Side-chain swaps in a nanobody against an RF-1 domain-containing protein

The target was an RF-1 domain-containing protein from Lentisphaerota.

Target sequence: MENRDDFLKLDDSALSACCELEFFKGSGNGGQKRNKTSSAVRVHLKAFDLSASDCTERSQHRNRANALAKLRHSLALTVRETPAEPPERMECALNHPSYPLFLAHLLDVAAEQGWELKPAAARLGVTPTALVKLFARDPALWTHVNAARTAAGLPALRRP

Starting nanobody, numbered sequentially along the chain: QVQLVESGGGLVQAGASLRLSCAASGSIDDINIFIMGWYRQAPGKQRELVAAIIIGDGSTNYADSVKGRFTISRDRAKNMVYLQMNSLKPEDTAVYYCNFHYLEFYQAFDSWGQGTQVTVSS

The predicted pose of the binder on its target:
Amino acid sequence: MENRDDFLKLDDSALSACCELEFFKGSGNGGQKRNKTSSAVRVHLKAFDLSASDCTERSQHRNRANALAKLRHSLALTVRETPAEPPERMECALNHPSYPLFLAHLLDVAAEQGWELKPAAARLGVTPTALVKLFARDPALWTHVNAARTAAGLPALRRP
Amino acid sequence: QVQLVESGGGLVQAGASLRLSCAASGSIDDINIFIMGWYRQAPGKQRELVAAIIIGDGSTNYADSVKGRFTISRDRAKNMVYLQMNSLKPEDTAVYYCNFHYLEFYQAFDSWGQGTQVTVSS
């Protein structure tokens, strides 16, 4: 079946086609409900049983794009693949389209090394300090790494 | 938010078995659970990891003191996690808590159950 990376490489249209979509009215915003338009979007990727939603925009199209971005981030954080393949480059901006793939591969290496900082940094070709900084810039990544370390019986990392 | 309820604790003799259950409920539509775990706390001691499942790869981790005796498992369809505890010892006496780590949007959270008492008499 298709693996994590296959889904992370799809554009929005193709990824959307792999999801069940639900359209609904967003809660709490605006006074009167506008006509029967449901602008909020939930996407569900059955292959990994992952969901995301967004209702922050007036446009259903933009809310779908936002929900898909959240879905890619969750997929990268939560699904590990083996054997780990390090990212080709140890830099990727948080807003770059390749960030979910970078994140997924970064975490595959971390998991393969038992969430231990020094072995993971060595395998990635960076210093332990640089790796901690990479983890810290994405709050969900930081919390995820520390939850995984705690589940492995290791002390939590301290913020740089 | 995810709500957790433990059950299955009790008083047993050394050598016996117990099965703890943890049910997840509440608002789970936008929740992506990625770690499920059992922790325990004996009187006067720090809470310690007993067992955890990392959902994404299915790997499991156990405290050394319970390896070979305890088994963690889950039922995805029922939003349940279990701890099968065999060959119980008095040292296993503690309050047992289940814990889920999950993503909601771009944030990671955890939830804890209320705890269930396990008492093992000699």

All structures and binding effects described here were inferred by computation, and none was measured.

1. The first candidate combined Ala52Trp/Tyr106Trp. The binder's Ala52, in CDR2, rested against the target's Ala151, while Tyr106, in CDR3, lay against the target's Lys70 and His73. The pair was predicted to be deleterious. No reliable binding arrangement emerged, perhaps because a tryptophan needed more room than these helical surfaces offered, though neither swap could be singled out.

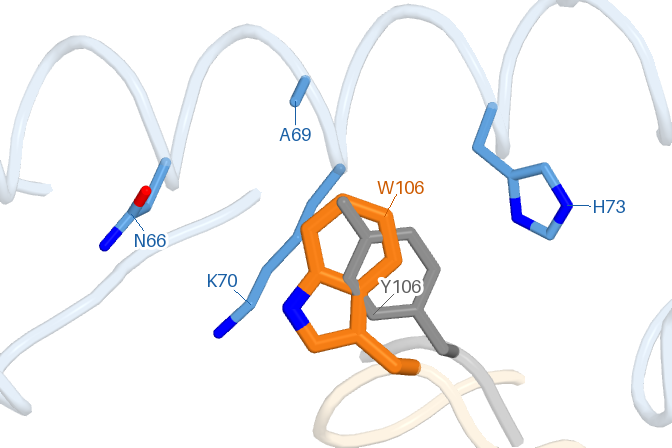
Tyr106Trp near the target's Asn66, Ala69, Lys70 and His73, with the old side chain in gray, the new one in orange and target residues in blue. These views use one predicted model apiece and draw its polar contacts as dashes; the text follows the consensus of the predictions, so the two can differ.

2. Next came Asn32Tyr/Leu103Ile. Asn32, in CDR1, touched the target's Leu50 and hydrogen-bonded to Ser74 and the backbone of Ser51; Leu103, in CDR3, sat against the target's Ser74 and Leu77. This candidate underperformed in silico, and its placement was uncertain. Losing the amide's hydrogen bonds or moving the leucine's branch point could each have spoiled the fit.

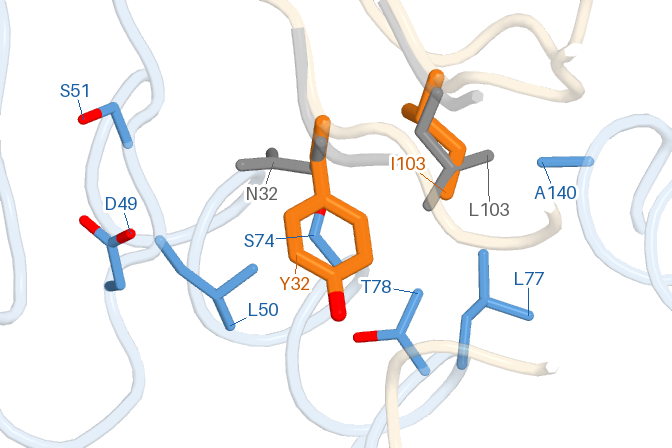
Asn32Tyr/Leu103Ile with the target's Leu50, Ser51, Ser74, Leu77 and Thr78.

3. Tyr106Asp replaced the CDR3 ring that lay against the target's Lys70 and His73. The swap was predicted to boost binding, and this candidate became the parent. Aspartate kept contact with Lys70, although the binder's Ile35 lost touch with the target's Ala151, and framework Arg76 lost its salt bridge to the target's Asp49. A smaller, more polar side chain probably suited this polar stretch of helix.

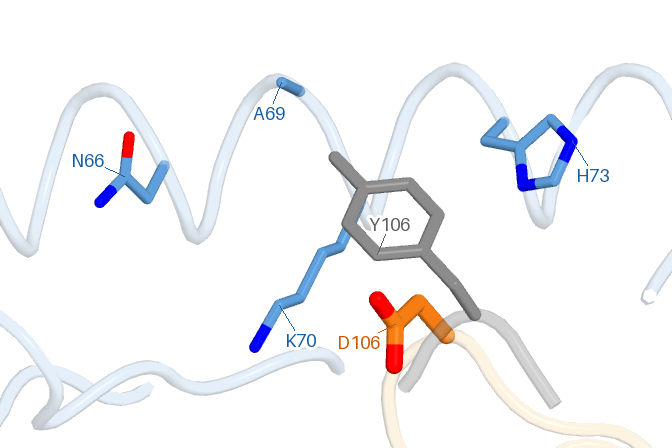
Tyr106Asp beside the target's Lys70 and His73.

4. Leu103Thr altered the CDR3 residue nestled against the target's Ser74 and Leu77. The result was a large predicted loss, and the nanobody could no longer be placed with confidence. Threonine is shorter, more polar and branched next to the backbone, so it likely could not reproduce leucine's hydrophobic fit against the helix.

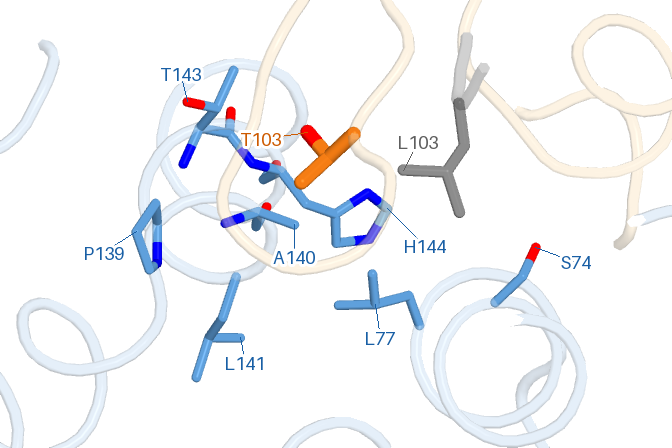
Leu103Thr, overlaid on the parent's pose, near the target's Ser74, Leu77, Ala140 and His144.

5. Asp29Ala removed a CDR1 carboxylate that had no consistent partner on the target. It was predicted to be neutral, so the parent stayed. The alanine only grazed the target's Ser51, suggesting a position at the rim of the interface where charge mattered little.

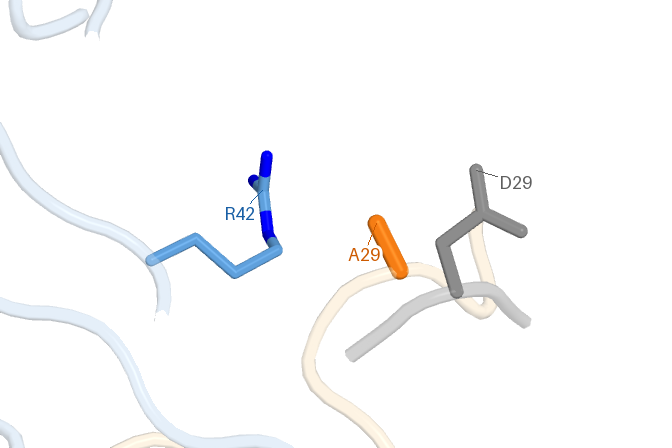
Asp29Ala with the target's Arg42.

6. Asp106His revisited the CDR3 position that now touched the target's Lys70. Predicted binding was essentially unchanged, and aspartate was retained. Histidine leaned against the target's His73 instead. Since it did about as well without a negative charge, the earlier gain over tyrosine probably owed more to compactness and polarity than to attraction to the lysine.

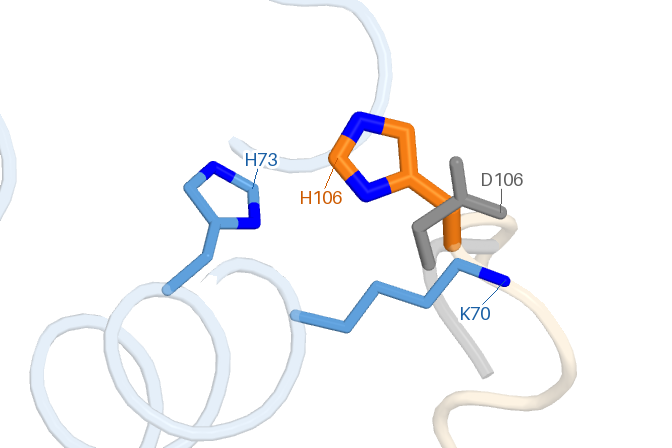
Asp106His beside the target's Lys70 and His73.

7. In Asp29Ser/Ile54Ser, the first swap changed a CDR1 residue with no steady contact, and the second a CDR2 residue that just brushed the target's Trp115. The combination was predicted to be tolerated but offered no advantage, and was not kept. Neither serine engaged the target consistently, though the binder's Ile35 regained contact with the target's Ala151. Both positions appeared peripheral.

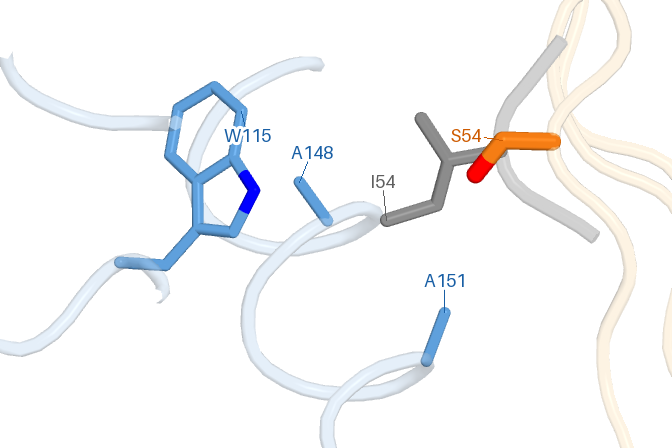
Ile54Ser with the target's Trp115, Ala148 and Ala151.

8. Asn32Tyr was then tried alone, again replacing the CDR1 amide that touched the target's Leu50 and hydrogen-bonded to Ser51 and Ser74. It was predicted to diminish binding, and no dependable pose was found. The bulky ring probably fitted poorly where a small amide had bridged a target strand and helix. This swap might therefore have sufficed to explain the second candidate's loss, leaving the effect of Leu103Ile unknown.

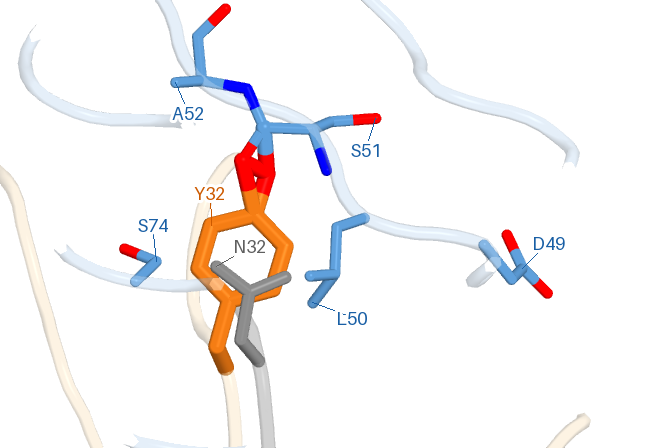
Asn32Tyr among the target's Asp49, Leu50, Ser51 and Ser74.

9. Phe34Gln exchanged a CDR1 ring that lay against the target's Thr78 and His144 for a flexible amide. This candidate outperformed the parent in silico and took its place. Glutamine stayed against His144 and added a hydrogen bond to it. With a threonine and a histidine as neighbours, the site plausibly preferred a neutral polar group with some reach to a purely hydrophobic ring.

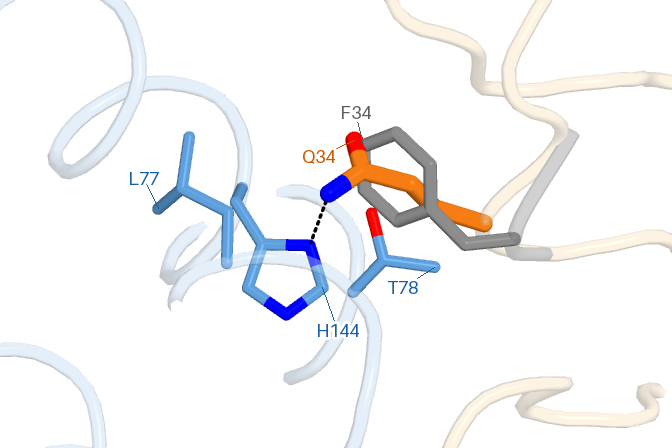
Phe34Gln near the target's Leu77, Thr78 and His144.

10. Gln34Asp put a shorter, charged side chain in place of the glutamine hydrogen-bonded to the target's His144. The swap was predicted to be deleterious. Yet aspartate also hydrogen-bonded to His144, and both it and the binder's Leu103 touched the target's Thr78, so the contacts did not explain the loss. One possibility was the cost of stripping water from a carboxylate, which is greater than for an amide.

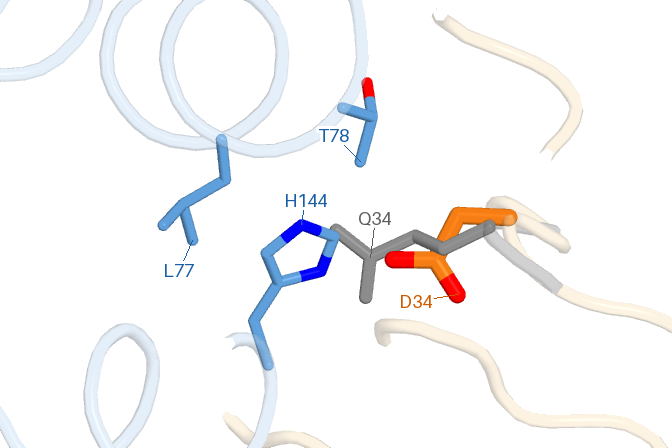
Gln34Asp near the target's Leu77, Thr78 and His144.

11. Asn61Asp changed a CDR2 residue that hydrogen-bonded to the backbone of the target's Ala151 and touched Ala152, at the end of a helix. It was predicted to be severely damaging, with no trustworthy pose remaining. Aspartate has nearly the same shape as asparagine but cannot donate a hydrogen bond. Its charge was also likely unwelcome among the exposed carbonyl oxygens at a helix's C-terminal end.

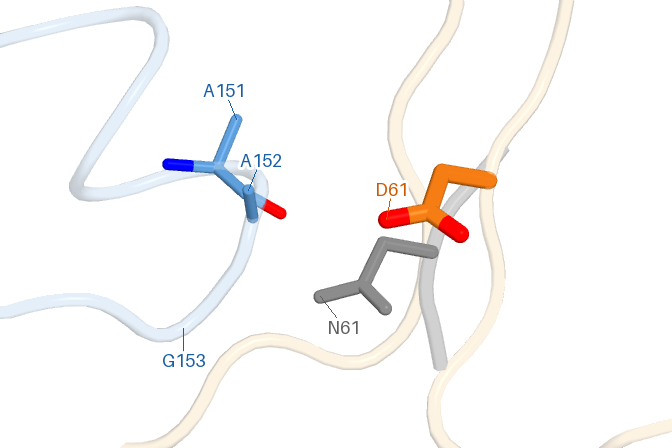
Asn61Asp beside the target's Ala151, Ala152 and Gly153.

12. Gln34Thr/Asn61Ser shortened two binder amides, the one in CDR1 bonded to the target's His144 and the one in CDR2 bonded to the backbone of Ala151. The candidate badly underperformed in silico and could not be positioned reliably. Both hydroxyl side chains could form hydrogen bonds in principle but may have lacked the reach. How the loss divided between them was unresolved.

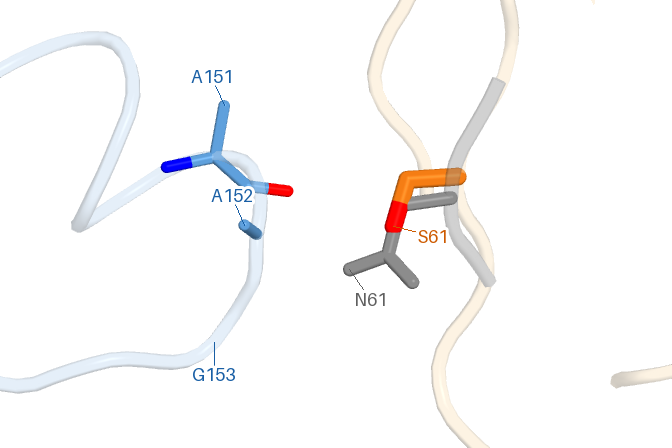
Asn61Ser, superimposed on the parent's pose, beside the target's Ala151, Ala152 and Gly153.

13. Phe105Trp enlarged a CDR3 ring resting on Ser53, in a target strand. The predicted effect was neutral, and phenylalanine stayed. Tryptophan kept Ser53 and also reached the target's Lys70, while the binder's Ala108 picked up the target's Ala140. There seemed to be room for a larger ring, but the added contact brought no clear benefit.

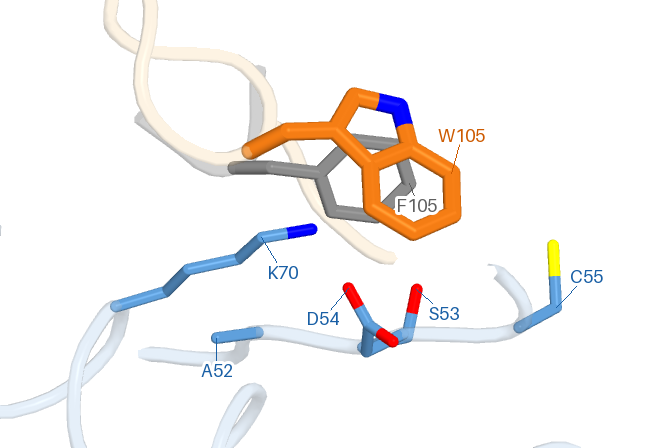
Phe105Trp with the target's Ala52, Ser53, Asp54 and Lys70.

14. Gly56Asp added a side chain to a CDR2 residue whose backbone hydrogen-bonded to the backbone of the target's Arg80. Predicted binding fell sharply, and the model gave no convincing arrangement. An acid near an arginine can look attractive, but this contact ran between main chains. A carboxylate pressed so close to the target's backbone may have been crowded and poorly solvated.

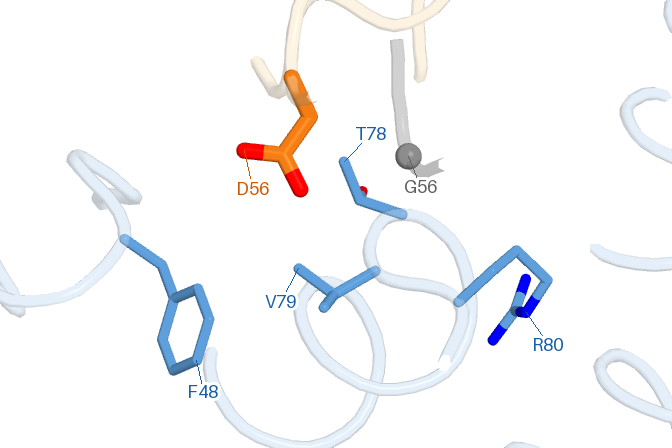
Gly56Asp, laid onto the parent's pose, near the target's Thr78, Val79 and Arg80.

15. Gly56Glu/Phe105His placed a longer acid at the CDR2 glycine paired with the target's Arg80, and a smaller, polar ring at the CDR3 contact with the target's Ser53. Together they gave a large predicted loss and an uncertain pose. The result was consistent with position 56 disfavouring acids, but the histidine could also have contributed.

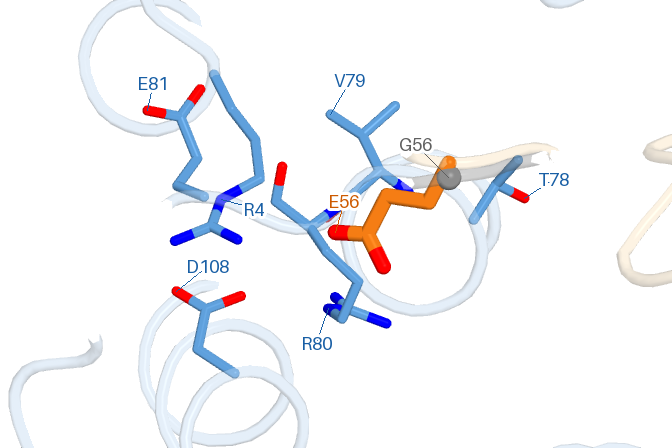
Gly56Glu, overlaid on the parent's pose, near the target's Thr78, Val79, Arg80 and Glu81.

16. Ile33Val/Gly56Ala trimmed a CDR1 residue that only skimmed the target's Thr78 and added a methyl group to the glycine bonded to the target's Arg80. The pair was predicted to be strongly advantageous and became the parent. Val33 made no steady contact, and Ala56 merely grazed Thr78, without the backbone bond to Arg80. Elsewhere, the binder's Asp57 left Arg80, and its Asn32 gave up the target's Leu50 and Ser74. CDR3, however, gained ground: His101 hydrogen-bonded to the target's His144, Leu103 reached Thr78, and Phe105 reached Ser51. The nanobody may have settled into a position that favoured CDR3, though neither swap could be credited alone.

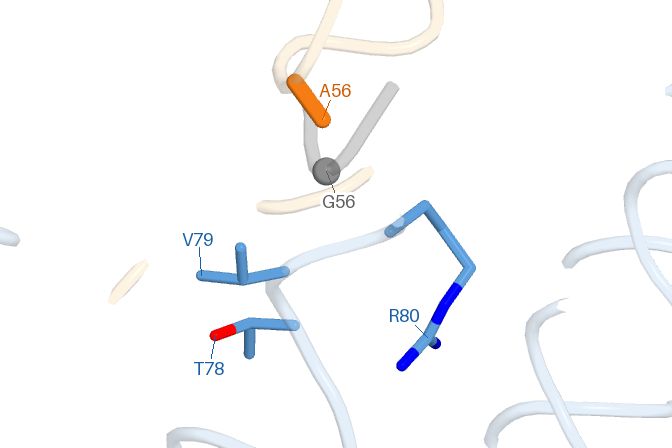
Gly56Ala near the target's Thr78, Val79 and Arg80.

The best design overall carried Ile33Val/Phe34Gln/Gly56Ala/Tyr106Asp. It far outperformed the starting nanobody in silico, and its interface was predicted with confidence.

Final sequence: QVQLVESGGGLVQAGASLRLSCAASGSIDDINVQIMGWYRQAPGKQRELVAAIIIADGSTNYADSVKGRFTISRDRAKNMVYLQMNSLKPEDTAVYYCNFHYLEFDQAFDSWGQGTQVTVSS

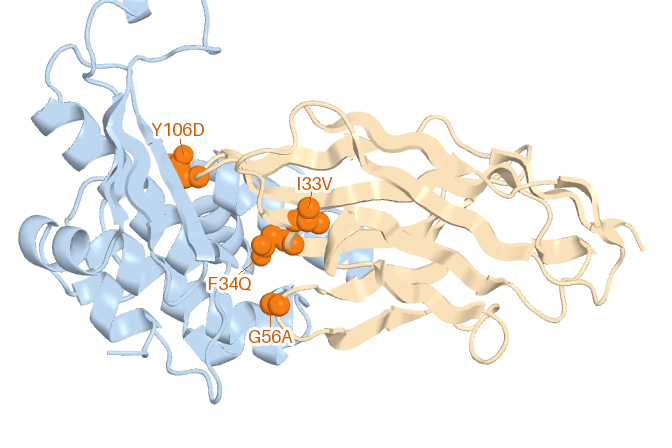
The final complex, with the target in pale blue, the binder in pale orange and the side chains that differ from the start as orange spheres.

Against this target, the predictions favoured an interface centred on CDR3. Leucine at 103 supplied hydrophobic contact with the target's Ser74, Leu77 and Thr78, and histidine at 101 lay along Thr143, His144 and Ala147, hydrogen-bonding to His144. A large aromatic at 105 covered the target's strand from Ser51 to Ser53. Position 106 preferred a compact polar residue, aspartate or histidine, beside Lys70 and His73; in the final model, aspartate hydrogen-bonded to His73.

Outside CDR3, the predictions favoured asparagine at 61, bonded to the backbone of the target's Ala151, and glutamine at 34, which ended up against Thr78 without its earlier bond to His144. The binder's Ile35, Tyr39, Leu49 and Ala52 covered the target's alanine-rich helix from Ala147 to Ala151, and its Asp30 formed a salt bridge with the target's Arg42, though none of these was varied alone. Position 56 did best with a small, uncharged residue, namely alanine accompanied by valine at 33, while 29 and 54 appeared permissive.

The predictions argued against aspartate at 34, 56 or 61, tyrosine at 32 and threonine at 103. Side-chain size and hydrogen-bonding character appeared to matter more than simply adding contacts.